Design review of a minibinder against a Breznakia AcrR family transcriptional regulator

Target, an AcrR family transcriptional regulator from Breznakia, possibly one domain of it: MNERQKQKIETRNKIVENAFLLYAKDGFQVPTSNIAKASNVSHGTIFSHFSTKDDLLIFVIGEFGEKLTNRLHEISISSMSLKTALSTHVDIIEEYEDFYIQFIREKHNLPDMAKMEFISIQSAASHHLEAIFQKDSTIDISLPMIFNTWVGLLHYYLLNKDFFSPNSSVLKKYKNELVDTFMKMIYK

Starting binder, 66 residues: MEYEKLKKKFKKFKKENKPYLDKFSSFDGFFPDGTPDKEEFKPVPEEQKKLIKEFRDYIKEKDEEE

Folding the sequences together gives this model.
Amino acid sequence: MNERQKQKIETRNKIVENAFLLYAKDGFQVPTSNIAKASNVSHGTIFSHFSTKDDLLIFVIGEFGEKLTNRLHEISISSMSLKTALSTHVDIIEEYEDFYIQFIREKHNLPDMAKMEFISIQSAASHHLEAIFQKDSTIDISLPMIFNTWVGLLHYYLLNKDFFSPNSSVLKKYKNELVDTFMKMIYK
Amino acid sequence: MEYEKLKKKFKKFKKENKPYLDKFSSFDGFFPDGTPDKEEFKPVPEEQKKLIKEFRDYIKEKDEEE
């Protein structure tokens, strides 16, 4: 790989990194000019890498989706308790908390290929938690309802972060209470 | 060229999977039965993952060209 190729790759990586940060902070409607400014590149340099604004958005969401689903797969390959699996799920989402908030808030307005990443992420989480729920024969709640209840609880706190934890991670602040409360509800 | 081929693949995917995409693009929740349709739609999330990966690989490989 020559120096020109290395520079081109480094510039693309910087654009993607700053796009991710700005999307997490300000949402998916962030102008590409703001991303160019944050990346210390010309607006034209962005379009040398990404033909359209949507191409950049699809790329960033695709990178995020791959990272998140790979982390979620770790739950199913581990011999962990349900409590530990739920805690791990919270920890994984927390790593991407602000981006994930924008993702669940704006998913209906995304390009179709990016919109499908939300479904892929939820499908991965459901699949891995289902394997653990099935091992516990004392749980008398349907698997879809368990998953919907758990993720509904998580998304409620995420979507109301400004109320529950305006200056810090809402998932970090409430992780133990969310996990403990959910465990009490499904076991009585 | 390669970008246009990818756009054709996106268009083909959308056309071939329209019932799945219509169902889940309008769905604002989770799968109440725990799965997308087991028989009809089970491979669609994997196909979508492959297309996104092909797109991302195209962007990366374009920057590696001399």
């Amino acid at each position: 790989m020559n120096e020109r190729q290395k520079q081109k790759i480094e510039t693309r990586n910087k654009i993607v990194e700053n796009a991710f940060l700005l999307y997490a902070k300000d949402g998916f409607q962030v102008p590409t000019s703001n991303i160019a400014k944050a990346s210390n590149v010309s607006h034209g340099t962005i379009f040398s890498h990404f033909s359209t604004k949507d191409d950049l958005l699809i790329f960033v969401i695709g990178e995020f989706g791959e990272k998140l689903t790979n982390r979620l797969h770790e739950i199913s390959i581990s011999s962990m308790s349900l409590k530990t699996a739920l805690s791990t799920h919270v920890d994984i989402i927390e790593e991407y908390e602000d981006f994930y908030i924008q993702f669940i808030r704006e998913k209906h307005n995304l390009p179709d290929m990016a919109k499908m990443e939300f479904i892929s992420i939820q499908s991965a989480a459901s699949h891995h938690l289902e394997a653990i729920f099935q091992k516990d024969s004392t749980i008398d709640i349907s698997l879809p309802m368990i998953f919907n209840t758990w993720v509904g609880l998580l998304h409620y706190y995420l979507l109301n972060k400004d109320f529950f934890s305006p200056n810090s991670s809402v998932l970090k602040k409430y992780k133990n209470e969310l996990v403990d409360t959910f465990m009490k509800m499904i076991y009585k | 060229m390669e970008y246009e081929k990818l756009k054709k693949k996106f268009k083909k995917f959308k056309k071939e999977n329209k019932p799945y995409l219509d169902k889940f693009s309008s769905f604002d929740g989770f799968f109440p039965d725990g799965t997308p349709d087991k028989e009809e739609f089970k491979p669609v999330p994997e196909e979508q993952k492959k297309l996104i990966k092909e797109f991302r690989d195209y962007i990366k490989e374009k920057d590696e060209e001399e």

The site was mostly helical, and the binder met it with two helices and the loop between them. The first helix lay along target D112, M113, M116 and I119, its start reaching target S51 and D55. The loop extended toward target K107 and F147. The second helix ran from target M113 and E117 across a nonpolar patch at F50, I58 and F59, ending among charged target residues such as R12 and E63.

Nothing here was measured: every structure and every effect on binding came from computation. Each design was made from the best design so far and compared with it, and all swaps refer to the binder.

Design 1. F27I + Q48Y was predicted to stabilize the complex greatly. In the second helix, Q48 had hydrogen-bonded to target E117, S120 and the M113 backbone. Y48 gave up the S120 bond but added one to the E117 backbone and packed against M113 and E117 as well as M116. Loop residue I27 only grazed target K107, so the tyrosine was the likelier contributor, though it was not tested alone. Both swaps were kept.

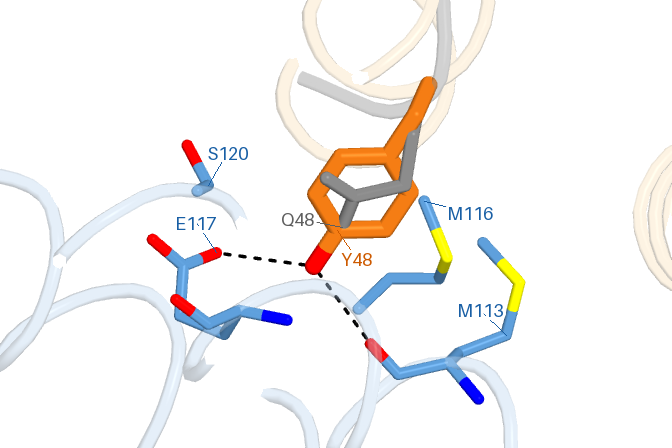
Q48Y beside target M113, M116, E117 and S120, with the old side chain gray, the new one orange and the target's residues blue. Here and below, any dashes link polar atoms that lie close in one sampled model; the text counts only contacts that most of the models share.

Design 2. With Y48V + F55K, the modelled interaction got much weaker. No reliable pose emerged, so the new contacts could not be read. Valine lacks the reach and hydroxyl of Y48, and lysine put a charge where F55 had rested on target D55, I58 and F59. Either could have been responsible, and neither was kept.

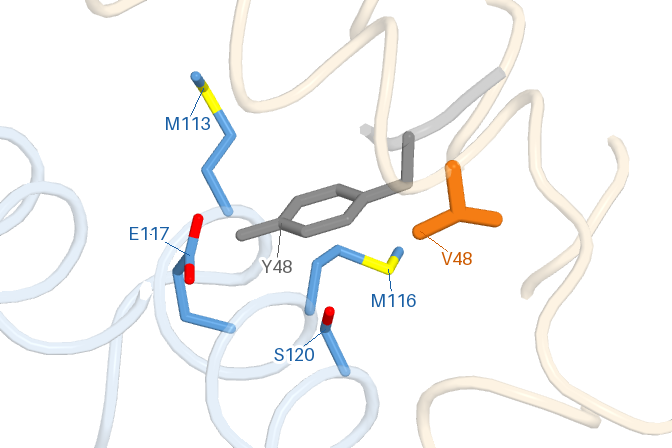
Y48V with target M113, M116, E117 and S120.

Design 3. F30I + F55K was predicted to weaken binding sharply and was discarded. Again the binder's placement was uncertain. Loop residue F30 had packed against target Q122, S123, S126 and F147. F55K was shared with the previous design, which suggested that a charge suited the I58 and F59 patch poorly, without proving it.

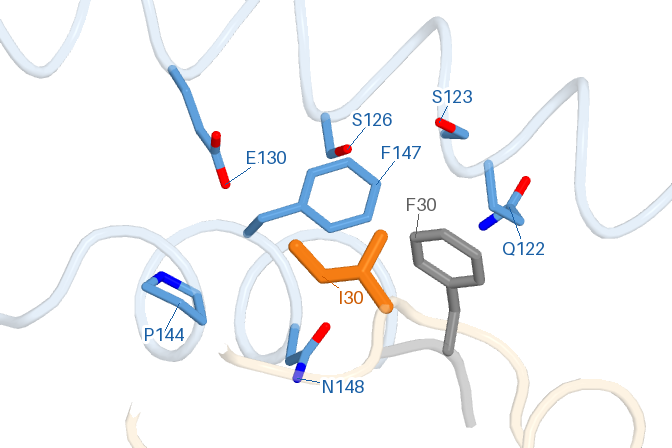
F30I near target Q122, S123, S126, F147 and N148.

Design 4. K60N + E66Q left predicted binding about the same. Near the end of the second helix, N60 lost the lysine's salt bridge to target E63, but still packed on target R12 and F59 and added a hydrogen bond to R12. The terminal Q66 merely brushed the target. One polar contact may have offset another, and the swaps were not adopted.

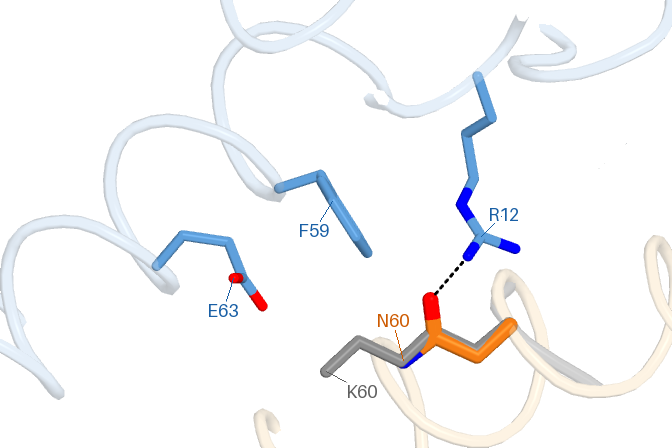
K60N among target R12, F59 and E63.

Design 5. The modelled interaction got stronger with L21I + S25L, both late in the first helix. S25 had packed only on target K115, whereas L25 also reached K107, H108 and F118, and its backbone hydrogen-bonded to K107. I21 stayed on target M116 and traded D112 for K115. Leucine plausibly covered ring faces and lysine stems beyond the reach of serine, although the swaps were not separated. Both were carried forward.

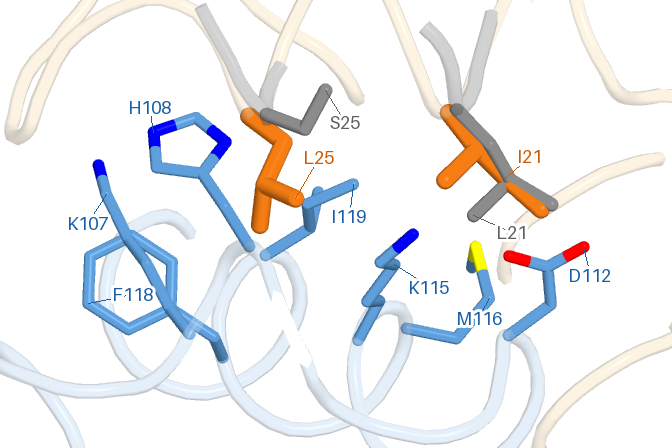
S25L and L21I near target K107, H108, K115, M116 and F118, with the old binder laid onto the new pose.

Design 6. F30R + Y48R was predicted to destabilize the complex severely. R48 kept only its packing on target M116, losing the tyrosine's hold on M113 and E117, and forming no salt bridge with that glutamate. R30 retained only target F147, and nearby binder D28 lost its hydrogen bonds to target Q122 and H155. Flexible, charged side chains appeared to fit these surfaces badly, and the pair was dropped.

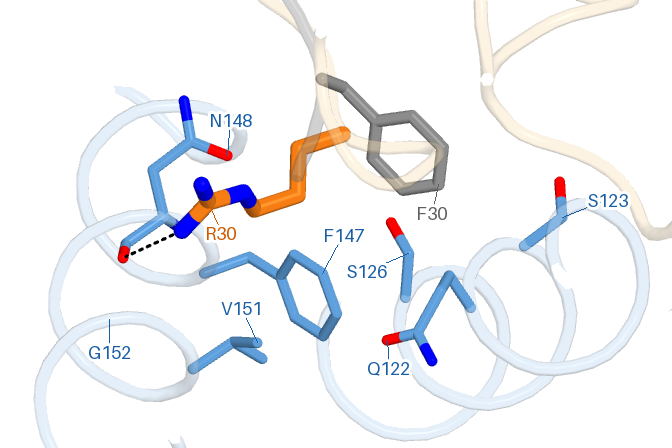
F30R facing target Q122, S123, S126, F147 and N148.

Design 7. I27T + V44I made no appreciable difference to the modelled interaction. Residue 27 bonded to target K107 through its backbone, which threonine did equally well. At the start of the second helix, residue 44 skimmed target M116 in either form. Neither side chain seemed to carry much of the interface, and the best design so far stood.

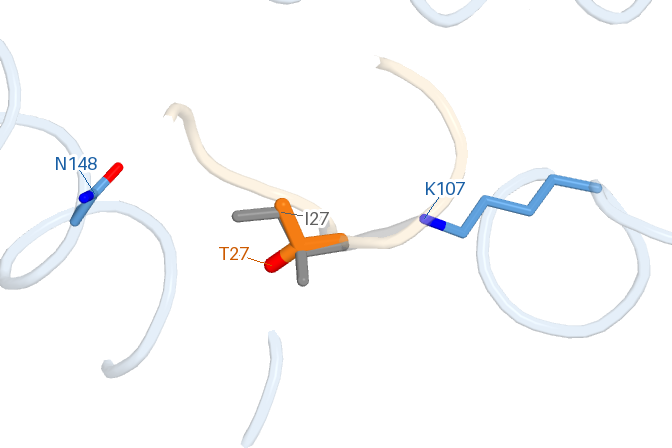
I27T beside target K107 and N148.

Design 8. Predicted binding weakened greatly with F31K + D63S. Near the binder's C terminus, S63 still hydrogen-bonded to target R12 and H49, but lost the aspartate's salt bridge to R12 and its packing on target K8. In the loop, F31 had only grazed the target and K31 made no lasting contact. Removing an acid from a basic patch was a plausible cause, though the loss of backbone bonds from binder L25 and I27 to target K107 suggested a disturbed loop too. Neither swap was kept.

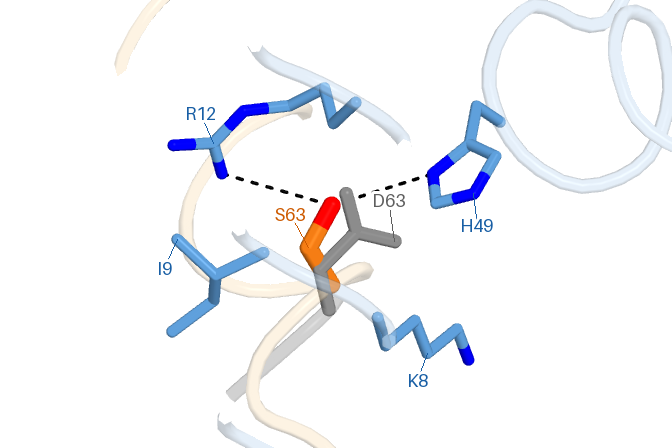
D63S among target K8, I9, R12 and H49.

Design 9. F30G + F31A + P45V was predicted to strengthen binding. G30 gave up the ring's packing on target Q122, S123, S126 and F147 but kept the backbone hydrogen bond to N148. A31 and, in the second helix, V45 touched the target only lightly. Meanwhile binder T35 gained packing and a hydrogen bond with target S126, and binder I21 reached target I119. Removing the bulky rings may have let the loop settle differently, but no single swap could be credited. All three were carried forward.

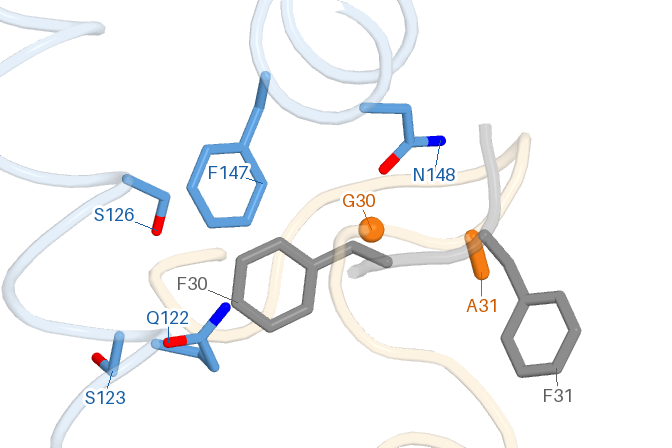
F30G and F31A near target Q122, S123, S126, F147 and N148.

Design 10. K60R + K62Y weakened the modelled interaction. R60 kept the lysine's contacts and added a salt bridge to target E66. Y62, however, lost the hydrogen bond to the target H49 backbone and only brushed target K8 and S48, while binder K14 lost its salt bridge to target D112. The new charge pair evidently did not compensate, and the swaps were set aside.

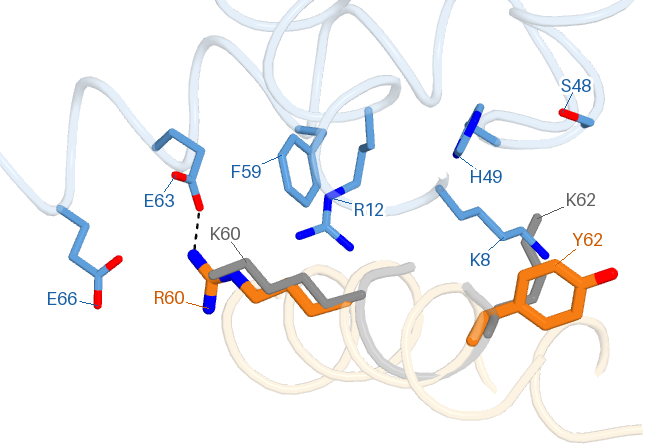
K60R and K62Y with target R12, S48, H49, F59, E63 and E66.

Design 11. F13W + P32Y was predicted to destabilize the complex and was not adopted. In the first helix, W13 packed on target M116 as F13 had. In the loop, Y32 gained packing on target S126 and F147 and a backbone bond to N148, where proline had hardly made contact. Those gains did not explain the outcome. Binder Y3 and Y20 lost packing, so the larger rings may have displaced the first helix.

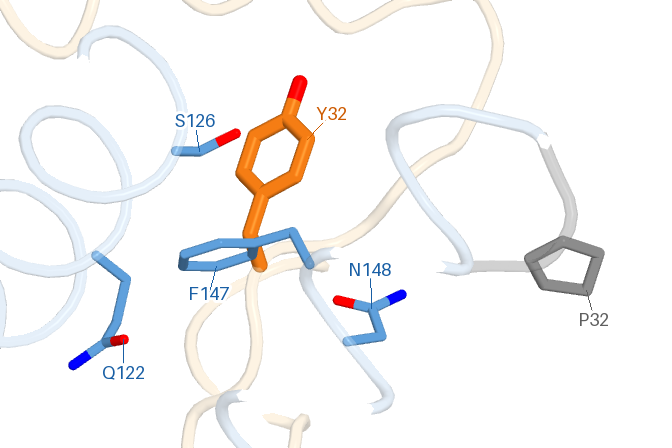
P32Y near target Q122, S126, F147 and N148, with the old binder laid onto the new pose.

Design 12. For I21L + R56Y + E64Q, the modelled interaction got far weaker. In the second helix, Y56 still packed on target F59 and G62 but could not replace the arginine's salt bridges to target E63 and E66. L21 lost target I119, and Q64 lost target I9. The missing positive charge was the most obvious explanation, though it was not isolated. All three swaps were discarded.

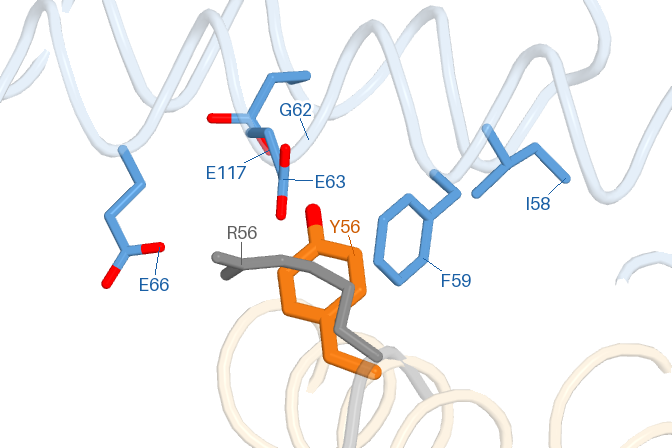
R56Y facing target F59, G62, E63 and E66.

Design 13. D28T + R56D was predicted to weaken binding greatly. D56 lost the salt bridges to target E63 and E66 and placed a negative charge near E63. In the loop, D28 had paired with target K107, packed on F118 and H155, and hydrogen-bonded to Q122 and H155; T28 made only a backbone bond to H155. Both swaps removed a complementary charge, so both probably contributed, and neither was retained.

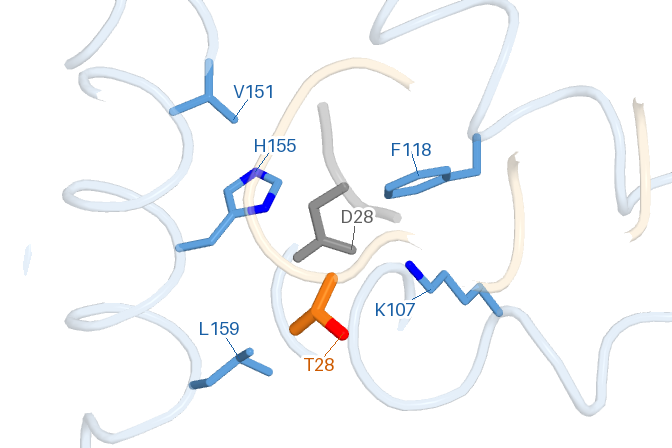
D28T near target K107, F118 and H155.

Design 14. The complex was predicted to be less stable with K42Y + I59N, both in the second helix. Y42 gained a hydrogen bond to target H127. N59 still lay against target F50 and F59, but a polar amide probably suited those rings less well than isoleucine. Binder K7 and K14 also lost their salt bridges to target D55 and D112. The best design so far remained in place.

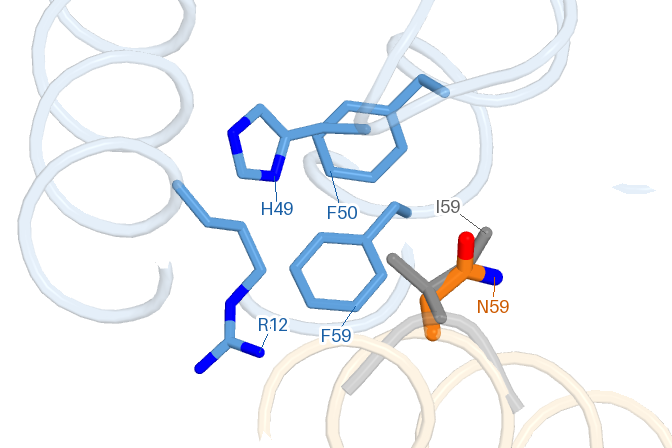
I59N against target R12, H49, F50 and F59.

Design 15. F10M + K14E + D33H had essentially no effect on predicted binding. In the first helix, M10 took over the packing on target M113. E14 replaced a salt bridge to target D112 with a close like charge, but bonded to the M113 backbone, and binder K18 paired with D112 instead, perhaps cushioning the reversal. Loop residue 33 stayed clear of the target. The swaps were not carried forward.

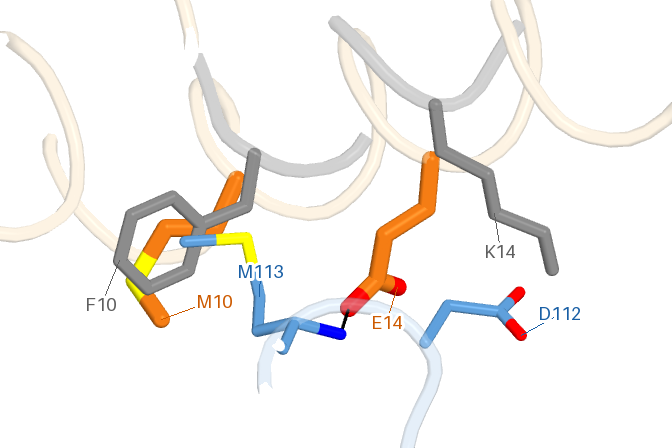
K14E and F10M beside target D112 and M113.

Design 16. D37W + F55M was predicted to weaken binding. In the loop, W37 packed broadly from target I119 to F147 but lost the aspartate's hydrogen bonds to S123 and H127. M55 left target D55, I58 and F59 for M113, and binder Y3 lost its hold on target S51 and D55. Added nonpolar contact apparently could not replace these interactions, and the pair was dropped.

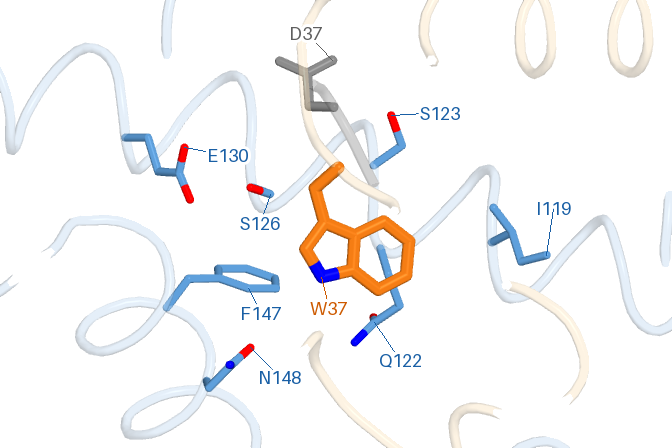
D37W among target I119, Q122, S123, S126 and F147.

Design 17. I52P + E66I made the modelled interaction much weaker. I52 had only skimmed the target, and P52 packed on target M113, M116 and E117, but the binder's pose shifted and its F13 and Y20 came off M116. Proline lacks the backbone NH that a helix needs, so it probably distorted the second helix. The terminal residue made little contact in either form. Neither swap was kept.

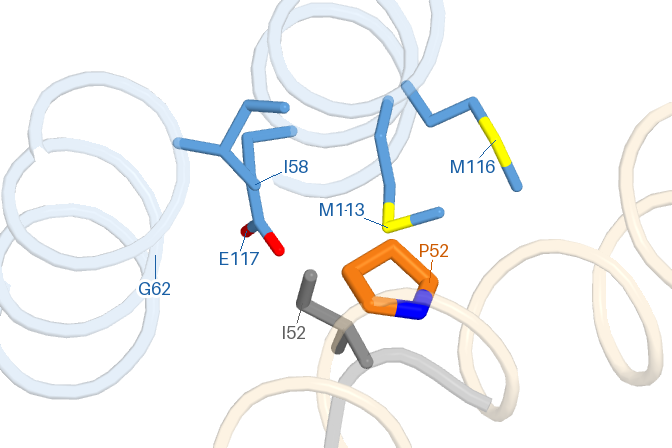
I52P near target I58, G62, M113, M116 and E117.

Design 18. K14E + F24Y + A31I left the predicted stability of the complex roughly unchanged. E14 again sat near the like charge of target D112, and binder K18 again supplied the salt bridge. Y24 packed on target I119 as F24 had, while I31 just grazed target S123 and S126. These positions appeared tolerant, but the swaps were not adopted.

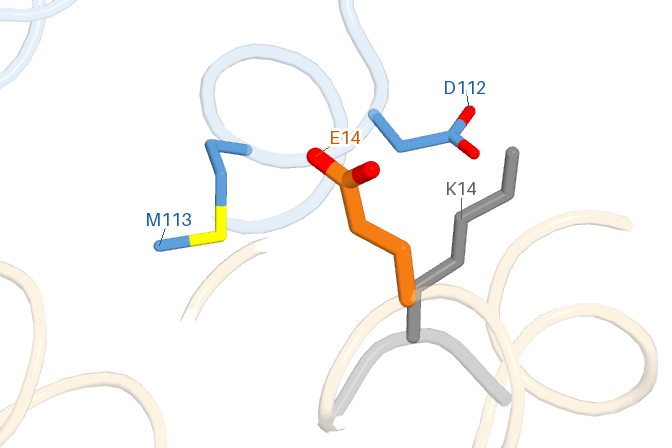
K14E beside target D112 and M113.

The overall best was design 9, which carried L21I + S25L + F27I + F30G + F31A + P45V + Q48Y. It was predicted to bind far more strongly than the starting binder, and its modelled interface was confident.

Final binder: MEYEKLKKKFKKFKKENKPYIDKFLSIDGGAPDGTPDKEEFKPVVEEYKKLIKEFRDYIKEKDEEE

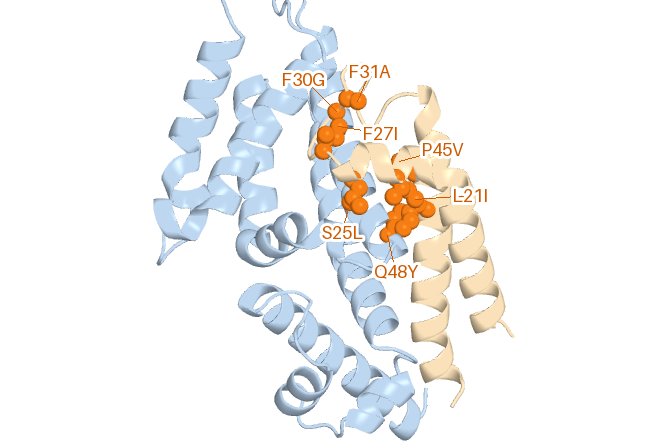
The whole final complex, with the target pale blue, the binder pale orange and the side chains that differ from the start as orange spheres.

Because swaps always came in groups, the preferences at individual positions remained inferences. For packing, the predictions favored tyrosine at binder position 48, covering target M113, M116 and E117 while hydrogen-bonding there. They favored F55 and I59 on the target's F50, I58 and F59 patch, and the aliphatic pair I21 and L25 along the target helices from K107 to I119.

Around that packing, they favored complementary charge: binder R56 against target E63 and E66, binder D63 against target R12, and binder D28 against target K107. In the loop, they favored small residues at 30 and 31, introduced together with V45, leaving binder T35, P36 and D37 to meet the target around S123, S126, H127 and F147. Binder positions 10, 14, 24, 27, 33 and 44 tolerated the swaps tried, with K18 available to cover for K14.

The predictions argued against replacing Y48, putting charged or polar side chains at 55 and 59, removing the charges at 28, 56 and 63, and placing proline in the middle of the second helix. Designs that added large rings at loop positions 32 or 37 were also predicted to bind more weakly, despite the extra contact those rings made.